Antibody mutations at a helix-and-loop site on a Nostoc DUF86 protein

A glutamate on one helix put a negative charge in the midst of this site, beside a hydrophobic patch and a short loop with exposed backbone. The target was a DUF86 domain-containing protein from Nostoc, and the binder an antibody Fv, numbered sequentially along each chain. All structures were predicted, and every verdict on binding was computed from them rather than measured.

Target sequence: MTNPEDTMYSLKAEASLQEREIESQLQLAKQLTTQHPELALLYSWSLVEATLRLIAQKEELSLERFDPRYLVKKLAIEGVISKSEYQLLMNALPLRNSIAHGFKTTQITQNSVYELIELTEQLLRSLHTADEAD

Starting design: VH: QVQLVQSGSELKKPGASVRISCKASGYSIIFRAMNWVRQAPGQGLEWMGWIIARMSKRTYAQAFTGRFVFSLDTSVNTAYLQINSLEAGDTAVYYCARSNSFDPYYLLYWGQGTLVTVSS VL: QSALTQPPSASGSPGQSVTISCTGTSSNIGGYDGVSWYQQHPGSAPKLIIYEVSTRPSGVPDRFSGSKSGNTASLTVSGLQAEDEADYYCSSGAAGDTIVFGGGTKLTVL

Structure prediction before any mutation:
Amino acid sequence: MTNPEDTMYSLKAEASLQEREIESQLQLAKQLTTQHPELALLYSWSLVEATLRLIAQKEELSLERFDPRYLVKKLAIEGVISKSEYQLLMNALPLRNSIAHGFKTTQITQNSVYELIELTEQLLRSLHTADEAD
Amino acid sequence: QVQLVQSGSELKKPGASVRISCKASGYSIIFRAMNWVRQAPGQGLEWMGWIIARMSKRTYAQAFTGRFVFSLDTSVNTAYLQINSLEAGDTAVYYCARSNSFDPYYLLYWGQGTLVTVSS
Amino acid sequence: QSALTQPPSASGSPGQSVTISCTGTSSNIGGYDGVSWYQQHPGSAPKLIIYEVSTRPSGVPDRFSGSKSGNTASLTVSGLQAEDEADYYCSSGAAGDTIVFGGGTKLTVL
């Protein structure tokens, strides 16, 4: 019907749409943090995980497992994230899992949610640097 | 496979500038630190500093603040060392070397080195 | 001049063991797990042989071993072979997100 050149999405264009989507959702996560820190943590985790998967895709890493703990460890081994970033993610993941399974926790603070959001923003800016000339 | 390929040797006069390139392949220079290491003839290794794009961070060892400038061009996956106002004491081999963000204190991948000779 | 002190030379006969010391301070070796050793043959770039005090990268023979105690790191080369004749440098993480090198040790195989 139509030729391939007219209907093709570039991988670069598709990634840019996902990045803009994550950026807008981060603003919603910030708004939730004051009143609903547990929901904000769940939401922020989904956004950081999406960002980490975009980075792994750009780095052409082979992800043999789907679980987020494997993803974070793989990125650390590959030298993509720092030791402090690894620790922040590994501290947040059990809290996110507890909330997702319906358990209450008193360990979640507004600051811990904002730290996860800030990390996501920093990682997302790294993707923009990779796509644009410096 | 990770490779770091540096530009060729340079012969310069005092007061000139030089720019050494280090082209990386097999990984993105955005997510890992690029280090620069100097070795004067017959001397040991000196860590000059590092640059990492994703953190917008340049760190220079104290002896290398001033005339030495690290930069990156991510579009060609290349790191640069510029040395301004060259002095005879800048005669050395300059290496680029990659470290990782997680454990940045070891240099697994090295360029072949670039000899810069500064003479009158 | 070097932040880490190494002996300028060391020697041993084939098959023997040699230990090279690397002494720093609590601001580097004493406070960091990021202690590494590099081998450099004439005309070549350095090669990482030990990192994180005692870990060998893939392809490095197990006759190279590393350790530290307090502010002193050590590289031991056992079963010396002719190809082990090279310069050896220690390095460590240091304050202010920096790396420091030792002055180097020329290892001679007699």
């Amino acid at each position: 019907m139509t030729n391939p050149e007219d209907t093709m999405y570039s991988l670069k264009a598709e990634a840019s749409l996902q990045e803009r989507e994550i950026e807008s959702q981060l603003q919603l996560a910030k708004q939730l943090t004051t009143q609903h820190p547990e929901l904000a943590l769940l939401y922020s985790w989904s956004l950081v995980e999406a960002t980490l998967r975009l980075i792994a895709q750009k780095e052409e890493l082979s992800l043999e497992r789907f679980d987020p703990r494997y993803l974070v460890k793989k990125l650390a081994i590959e030298g993509v994230i720092s030791k402090s970033e690894y620790q922040l993610l590994m501290n947040a993941l059990p809290l996110r899992n507890s909330i997702a399974h319906g358990f209450k926790t008193t360990q979640i603070t507004q600051n811990s949610v904002y730290e996860l959001i800030e990390l996501t923003e920093q990682l997302l800016r790294s993707l923009h640097t990779a796509d644009e000339a410096d | 496979q990770v490779q770091l390929v540096q530009s060729g040797s340079e012969l310069k006069k005092p007061g000139a500038s030089v720019r050494i390139s280090c082209k990386a392949s097999g990984y993105s220079i955005i997510f890992r630190a690029m280090n620069w290491v100097r070795q004067a003839p017959g001397q040991g290794l000196e860590w000059m500093g590092w640059i990492i794009a994703r953190m917008s961070k340049r760190t220079y060892a104290q002896a290398f603040t001033g005339r030495f400038v690290f930069s990156l061009d991510t579009s060609v996956n290349t790191a640069y060392l510029q040395i301004n106002s060259l002095e005879a004491g800048d005669t050395a081999v300059y290496y680029c070397a990659r470290s990782n963000s997680f454990d940045p204190y070891y240099l697994l991948y090295w360029g072949q080195g670039t000899l810069v000779t500064v003479s009158s | 001049q070097s932040a880490l002190t190494q002996p300028p030379s060391a020697s041993g006969s084939p098959g023997q063991s040699v230990t090279i010391s690397c002494t720093g301070t609590s601001s580097n070796i004493g406070g960091y797990d990021g202690v590494s050793w590099y081998q450099q043959h004439p005309g070549s770039a350095p090669k990482l042989i030990i990192y994180e005090v005692s870990t060998r990268p893939s392809g490095v023979p197990d006759r190279f071993s590393g350790s530290k105690s307090g502010n002193t790191a050590s590289l031991t080369v056992s079963g010396l072979q002719a190809e082990d004749e090279a310069d050896y440098y220690c390095s460590s993480g240091a304050a202010g997100d920096t790396i420091v090198f030792g002055g180097g040790t020329k290892l001679t195989v007699l």

That glutamate, target Glu59, began in a salt bridge with heavy Arg32, with heavy Phe31 resting against it. Heavy Arg54 and the third heavy-chain binding loop, CDR-H3, met the target loop around Gly79 and Val80. The starting design served as the first running best.

1. Heavy Arg32→Tyr, Asn100→Tyr and Ser101→Ile ranked far below the start, with no reliable pose. All three original residues had touched target Gly79. Tyrosine could not reproduce Arg32's salt bridge, nor isoleucine Ser101's side-chain hydrogen bond to the Gly79 backbone, so either loss may have mattered.

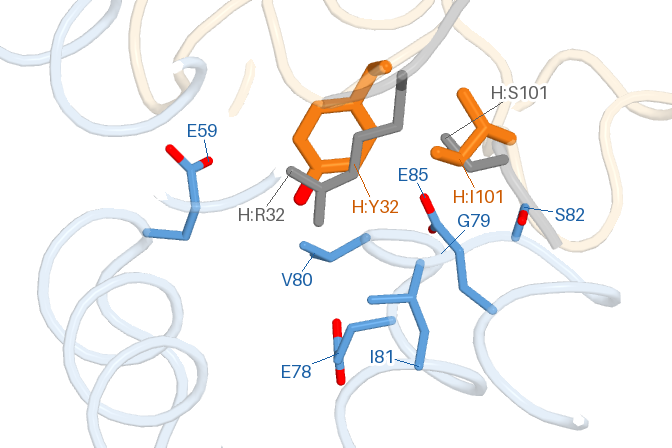
Heavy Ser101→Ile and Arg32→Tyr near target Glu59 and Gly79, with old side chains gray, new ones orange and target residues blue. Each close-up shows one of several predicted models, with close polar atoms joined by dashes; the text counts only contacts that most of the models share.

2. Heavy Ile30→Thr and Met55→Asn, with light Asp97→Gly, were predicted to weaken binding greatly, leaving the complex uncertain. Ile30 had leaned on target Ala130, whereas Met55 only grazed the target and Asp97 made no lasting contact. Lost hydrophobic surface at position 30 was one plausible cause.

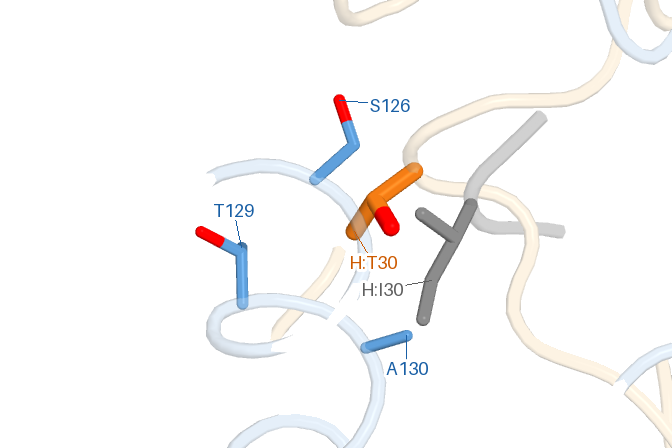
Heavy Ile30→Thr beside target Ser126, Thr129 and Ala130.

3. Heavy Phe31→Met, Arg32→His and Phe102→Gln scored far below the start and could not be placed reliably. Phe31 had covered target Ile55, Glu59, Val80 and Ser126, while Phe102 lay against Ala76, Lys83 and Tyr86. Both rings went at once, along with arginine's dependable positive charge.

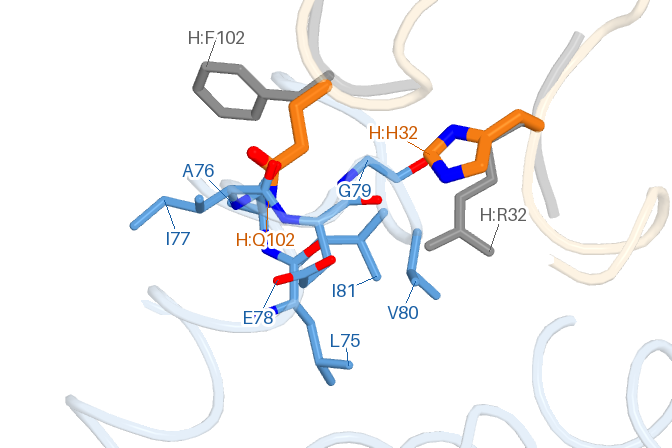
Heavy Phe102→Gln and Arg32→His, overlaid on the earlier pose near target Ala76, Glu78 and Gly79.

4. Heavy Ser28→Arg and Asp103→Ser were predicted to strengthen binding, and both entered the running best. Serine 28, in CDR-H1, had only brushed target Glu59. Arginine formed salt bridges with Glu59 and Asp134 and hydrogen-bonded to the Lys58 backbone, despite that lysine's like charge. Nearby, heavy Ile30 traded target Ala130 for Ser126, Phe31 reached Ala130, and framework Thr74 met Thr129. Position 103 made no stable contact either way, so arginine seemed the likelier contributor.

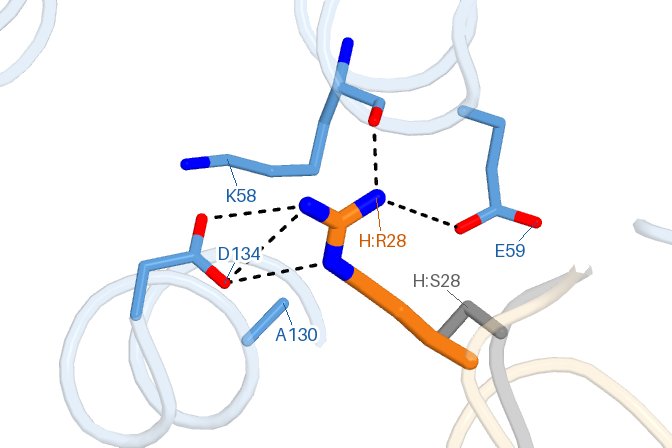
Heavy Ser28→Arg among target Lys58, Glu59 and Asp134.

5. Heavy Tyr27→Met, Arg28→Leu and Phe102→Gly ranked much lower than the running best, without a dependable pose. Tyr27 had scarcely met the target, but leucine could not keep the new salt bridges, and glycine left no side chain to lie against target Tyr86.

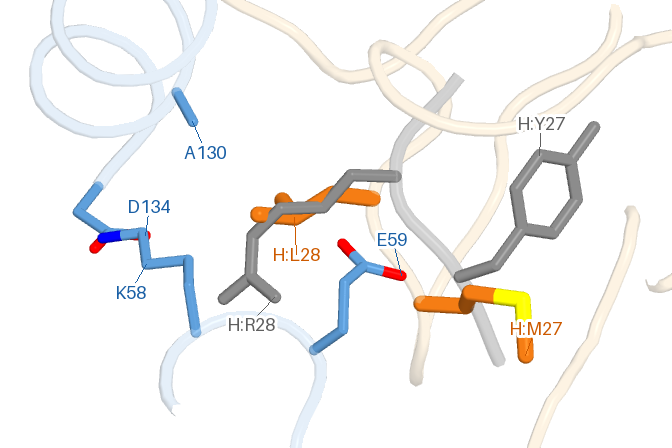
Heavy Arg28→Leu and Tyr27→Met near target Lys58, Glu59 and Asp134.

6. Heavy Arg28→Asn and Arg54→Tyr were predicted to be strongly deleterious, and the binding mode became unclear. Arg54, in CDR-H2, had paired with target Glu85, hydrogen-bonded to the Val80 backbone and rested on Leu123 and Ser126. Removing two positive charges that faced acidic residues probably explained the drop.

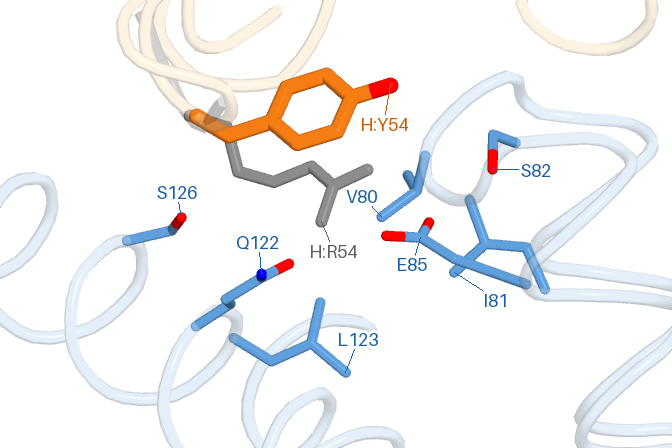
Heavy Arg54→Tyr, superposed on the earlier pose near target Val80, Glu85 and Leu123.

7. Heavy Arg28→Ser, Ile30→Ala and Phe31→Leu scored far below the running best, with no trustworthy placement. Serine 28 had been compatible with the starting pose, so suspicion also fell on the smaller residues at 30 and 31, whose predecessors had covered target Ser126, Thr129 and Ala130.

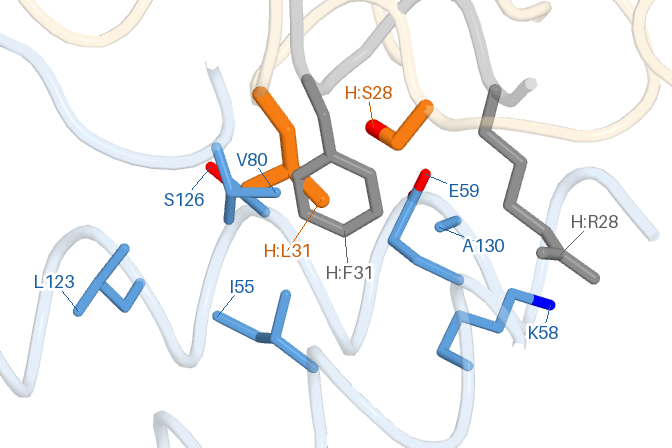
Heavy Phe31→Leu and Arg28→Ser near target Ile55, Glu59 and Ala130.

8. Heavy Arg32→Leu, Arg54→Tyr and Ser101→Ile were predicted to diminish binding sharply, and no convincing complex emerged. The original side chains had hydrogen-bonded to the target backbone at Glu78, Val80 and Gly79, respectively. Their greasier replacements presumably suited this polar edge poorly, and neither arginine's salt bridge could survive.

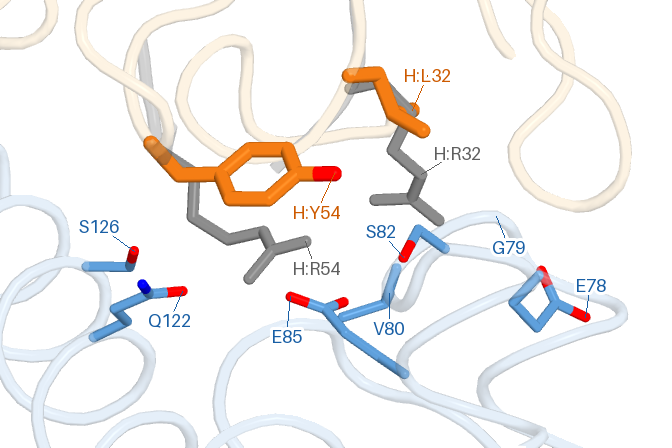
Heavy Arg54→Tyr and Arg32→Leu, laid over the earlier pose near target Glu78, Val80 and Glu85.

9. Heavy Phe31→Leu and Phe102→Tyr ranked far lower, leaving the pose unresolved. Although both mutations were conservative, leucine offered less flat surface to target Ile55 and Ala130, and tyrosine added a hydroxyl to the ring beside Ala76 and Tyr86. Their effects could not be separated.

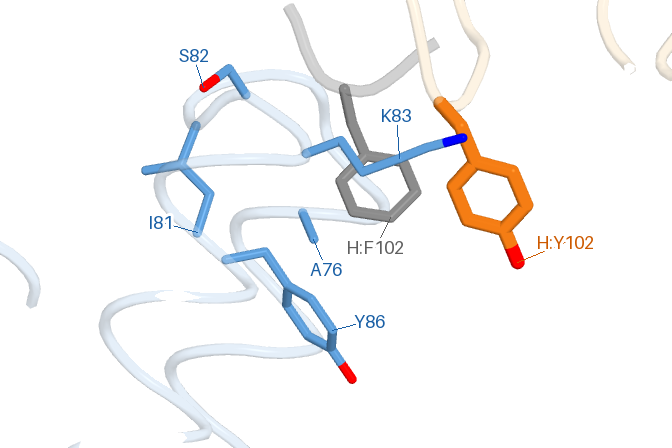
Heavy Phe102→Tyr, overlaid on the earlier pose beside target Ala76, Lys83 and Tyr86.

10. Heavy Ser101→His, with light Thr55→Lys and Ala95→Ser, scored above the running best, and all three were carried forward. Histidine kept the main-chain hydrogen bond to target Gly79, gave up serine's side-chain bond there, and added Val80 to its contacts with Ile81 and Ser82. Broader coverage of the loop may have helped, since neither light-chain position consistently touched the target.

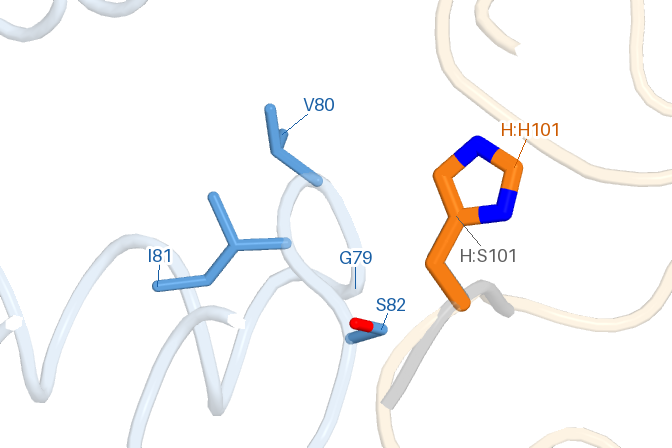
Heavy Ser101→His along target Gly79, Val80, Ile81 and Ser82.

11. Heavy Arg28→His and Ser56→Gly, with light Thr98→Arg, were predicted to boost binding, and together became the running best. Histidine 28 replaced the salt bridges to target Glu59 and Asp134 with hydrogen bonds, still lay against Lys58, and also reached Ala130. It plausibly kept the polar partners while easing repulsion from Lys58. The other two positions stayed out of steady contact, and their share was unknown.

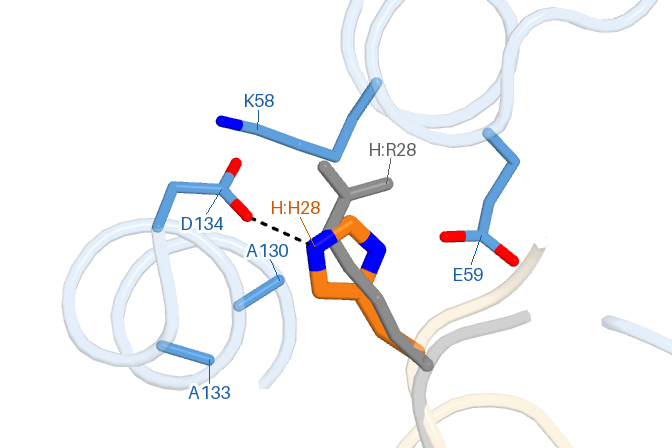
Heavy Arg28→His among target Lys58, Glu59, Ala130 and Asp134.

12. Heavy His28→Trp and Phe31→Tyr scored far below the running best, although the Fv still docked. Tryptophan touched target Lys58, Glu59 and Asp134 but lost histidine's hydrogen bonds. Tyrosine kept phenylalanine's contacts and added Val80, while heavy Arg32 slipped off Gly79. Extra bulk apparently did not make up for lost polar bonds.

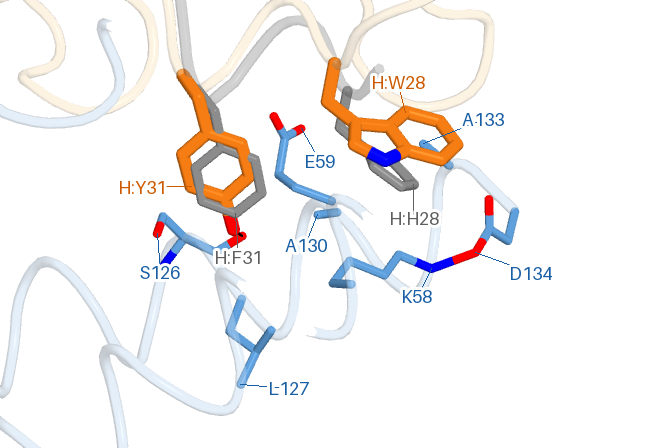
Heavy Phe31→Tyr and His28→Trp near target Glu59, Ser126 and Asp134.

13. Heavy His28→Ser, Met55→Tyr and Leu107→Phe were predicted to be highly deleterious, with no settled pose. Serine was probably too short to span target Glu59 and Asp134. Met55 and Leu107 had made little or no contact, so the contacts did not explain any cost of enlarging them.

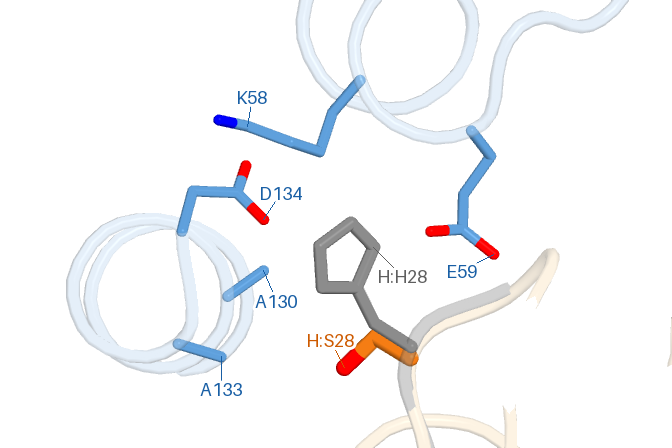
Heavy His28→Ser, superposed on the earlier pose near target Lys58, Glu59 and Asp134.

14. Heavy Phe31→Leu and Arg54→Gln ranked much lower, and the placement was again doubtful. Glutamine could still donate hydrogen bonds, but it was shorter and could not form the salt bridge to target Glu85. Leucine again removed the ring from Ile55, so either mutation could have been responsible.

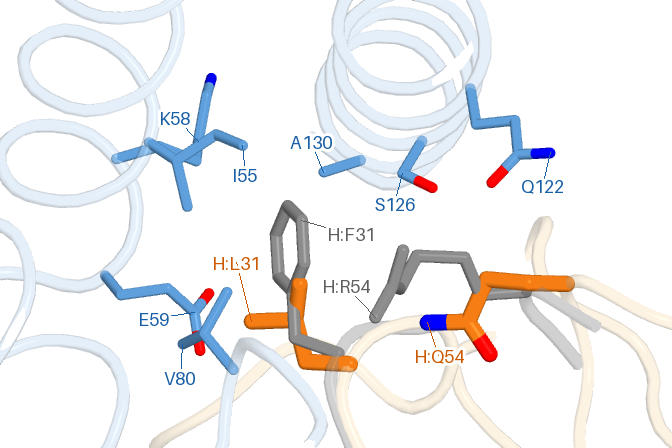
Heavy Arg54→Gln and Phe31→Leu, laid over the earlier pose near target Ile55, Val80 and Ser126.

15. Heavy Tyr27→Pro, Arg32→Tyr and Phe102→Asn were predicted to weaken binding severely, yielding no credible complex. The salt bridge to target Glu59 and the ring against Tyr86 were removed together, and proline may also have distorted CDR-H1.

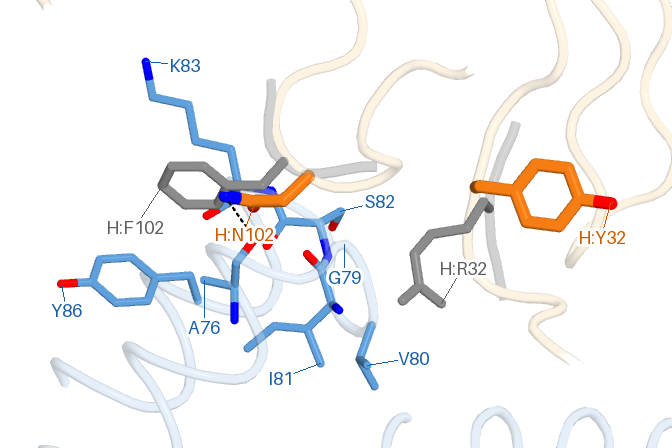
Heavy Phe102→Asn and Arg32→Tyr near target Ala76, Gly79 and Tyr86.

16. Heavy His28→Phe and Phe102→Leu scored far below the running best while retaining a pose. Phenylalanine 28 gained contact with target Ala133 but lost the side-chain hydrogen bonds to Glu59 and Asp134. Leucine 102 lost Lys83, and its main-chain bond moved from Ile81 to Ala76. Heavy Asn100 and His101 let go of Gly79, and His101 lost a hydrogen bond to Val80. This suggested that CDR-H3 had shifted, a cost that a new salt bridge from heavy Arg32 to target Glu78 did not offset.

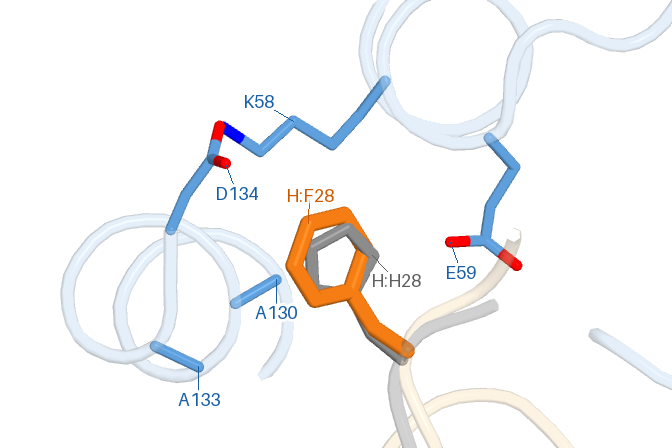
Heavy His28→Phe beside target Glu59, Ala133 and Asp134.

17. Heavy Ile30→Asp, His101→Tyr and Phe102→Glu ranked far lower and gave no reliable structure of the complex. Carboxylates replaced hydrophobic side chains facing target Thr129 and Tyr86, where shedding water would probably be costly. Tyrosine may also have been unable to copy His101's bond to the Val80 backbone.

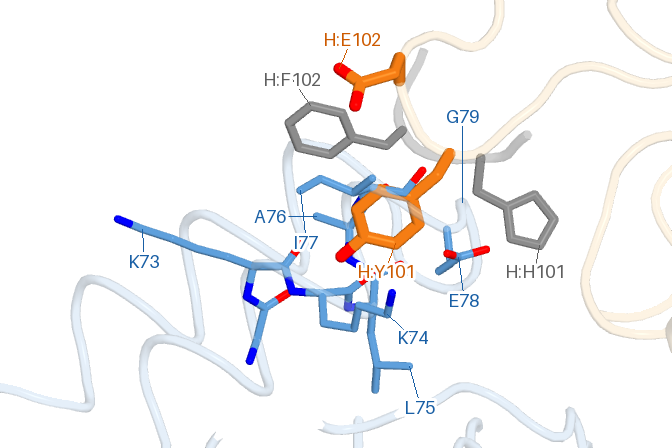
Heavy His101→Tyr and Phe102→Glu, overlaid on the earlier pose near target Ala76, Glu78 and Gly79.

The best design overall came from step 11 and included the mutations kept at steps 4 and 10. It ranked far above the start, with a confidently predicted interface.

Final design: VH: QVQLVQSGSELKKPGASVRISCKASGYHIIFRAMNWVRQAPGQGLEWMGWIIARMGKRTYAQAFTGRFVFSLDTSVNTAYLQINSLEAGDTAVYYCARSNHFSPYYLLYWGQGTLVTVSS VL: QSALTQPPSASGSPGQSVTISCTGTSSNIGGYDGVSWYQQHPGSAPKLIIYEVSKRPSGVPDRFSGSKSGNTASLTVSGLQAEDEADYYCSSGASGDRIVFGGGTKLTVL

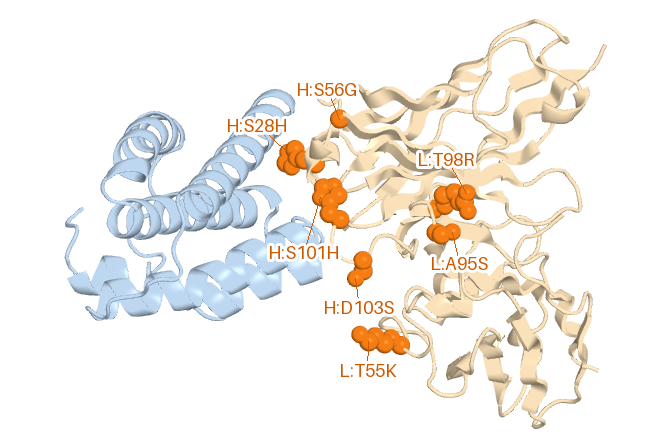
The final complex, with the target pale blue, the binder pale orange and side chains that differ from the start as orange spheres.

Because mutations always came in groups, the lessons for single positions remained inferences. The predictions favored an interface carried by the heavy chain, with arginines at 32 and 54 pairing with target Glu59 and Glu85 and bonding to the loop backbone. They favored hydrophobic cover from Ile30 over target Ser126 and Thr129, from Phe31 between Ile55 and Ala130, and from Phe102 against Ala76, Lys83 and Tyr86. Histidine suited heavy 28, where it could hydrogen-bond to target Glu59 and Asp134 without a fixed charge beside Lys58, and heavy 101, where it lay along the loop with its main chain bonded to Gly79.

The predictions argued against replacing either arginine or either phenylalanine, even conservatively, against shrinking heavy Ile30 or making it polar, and against side chains at heavy 28 that could not hydrogen-bond to the neighboring acids.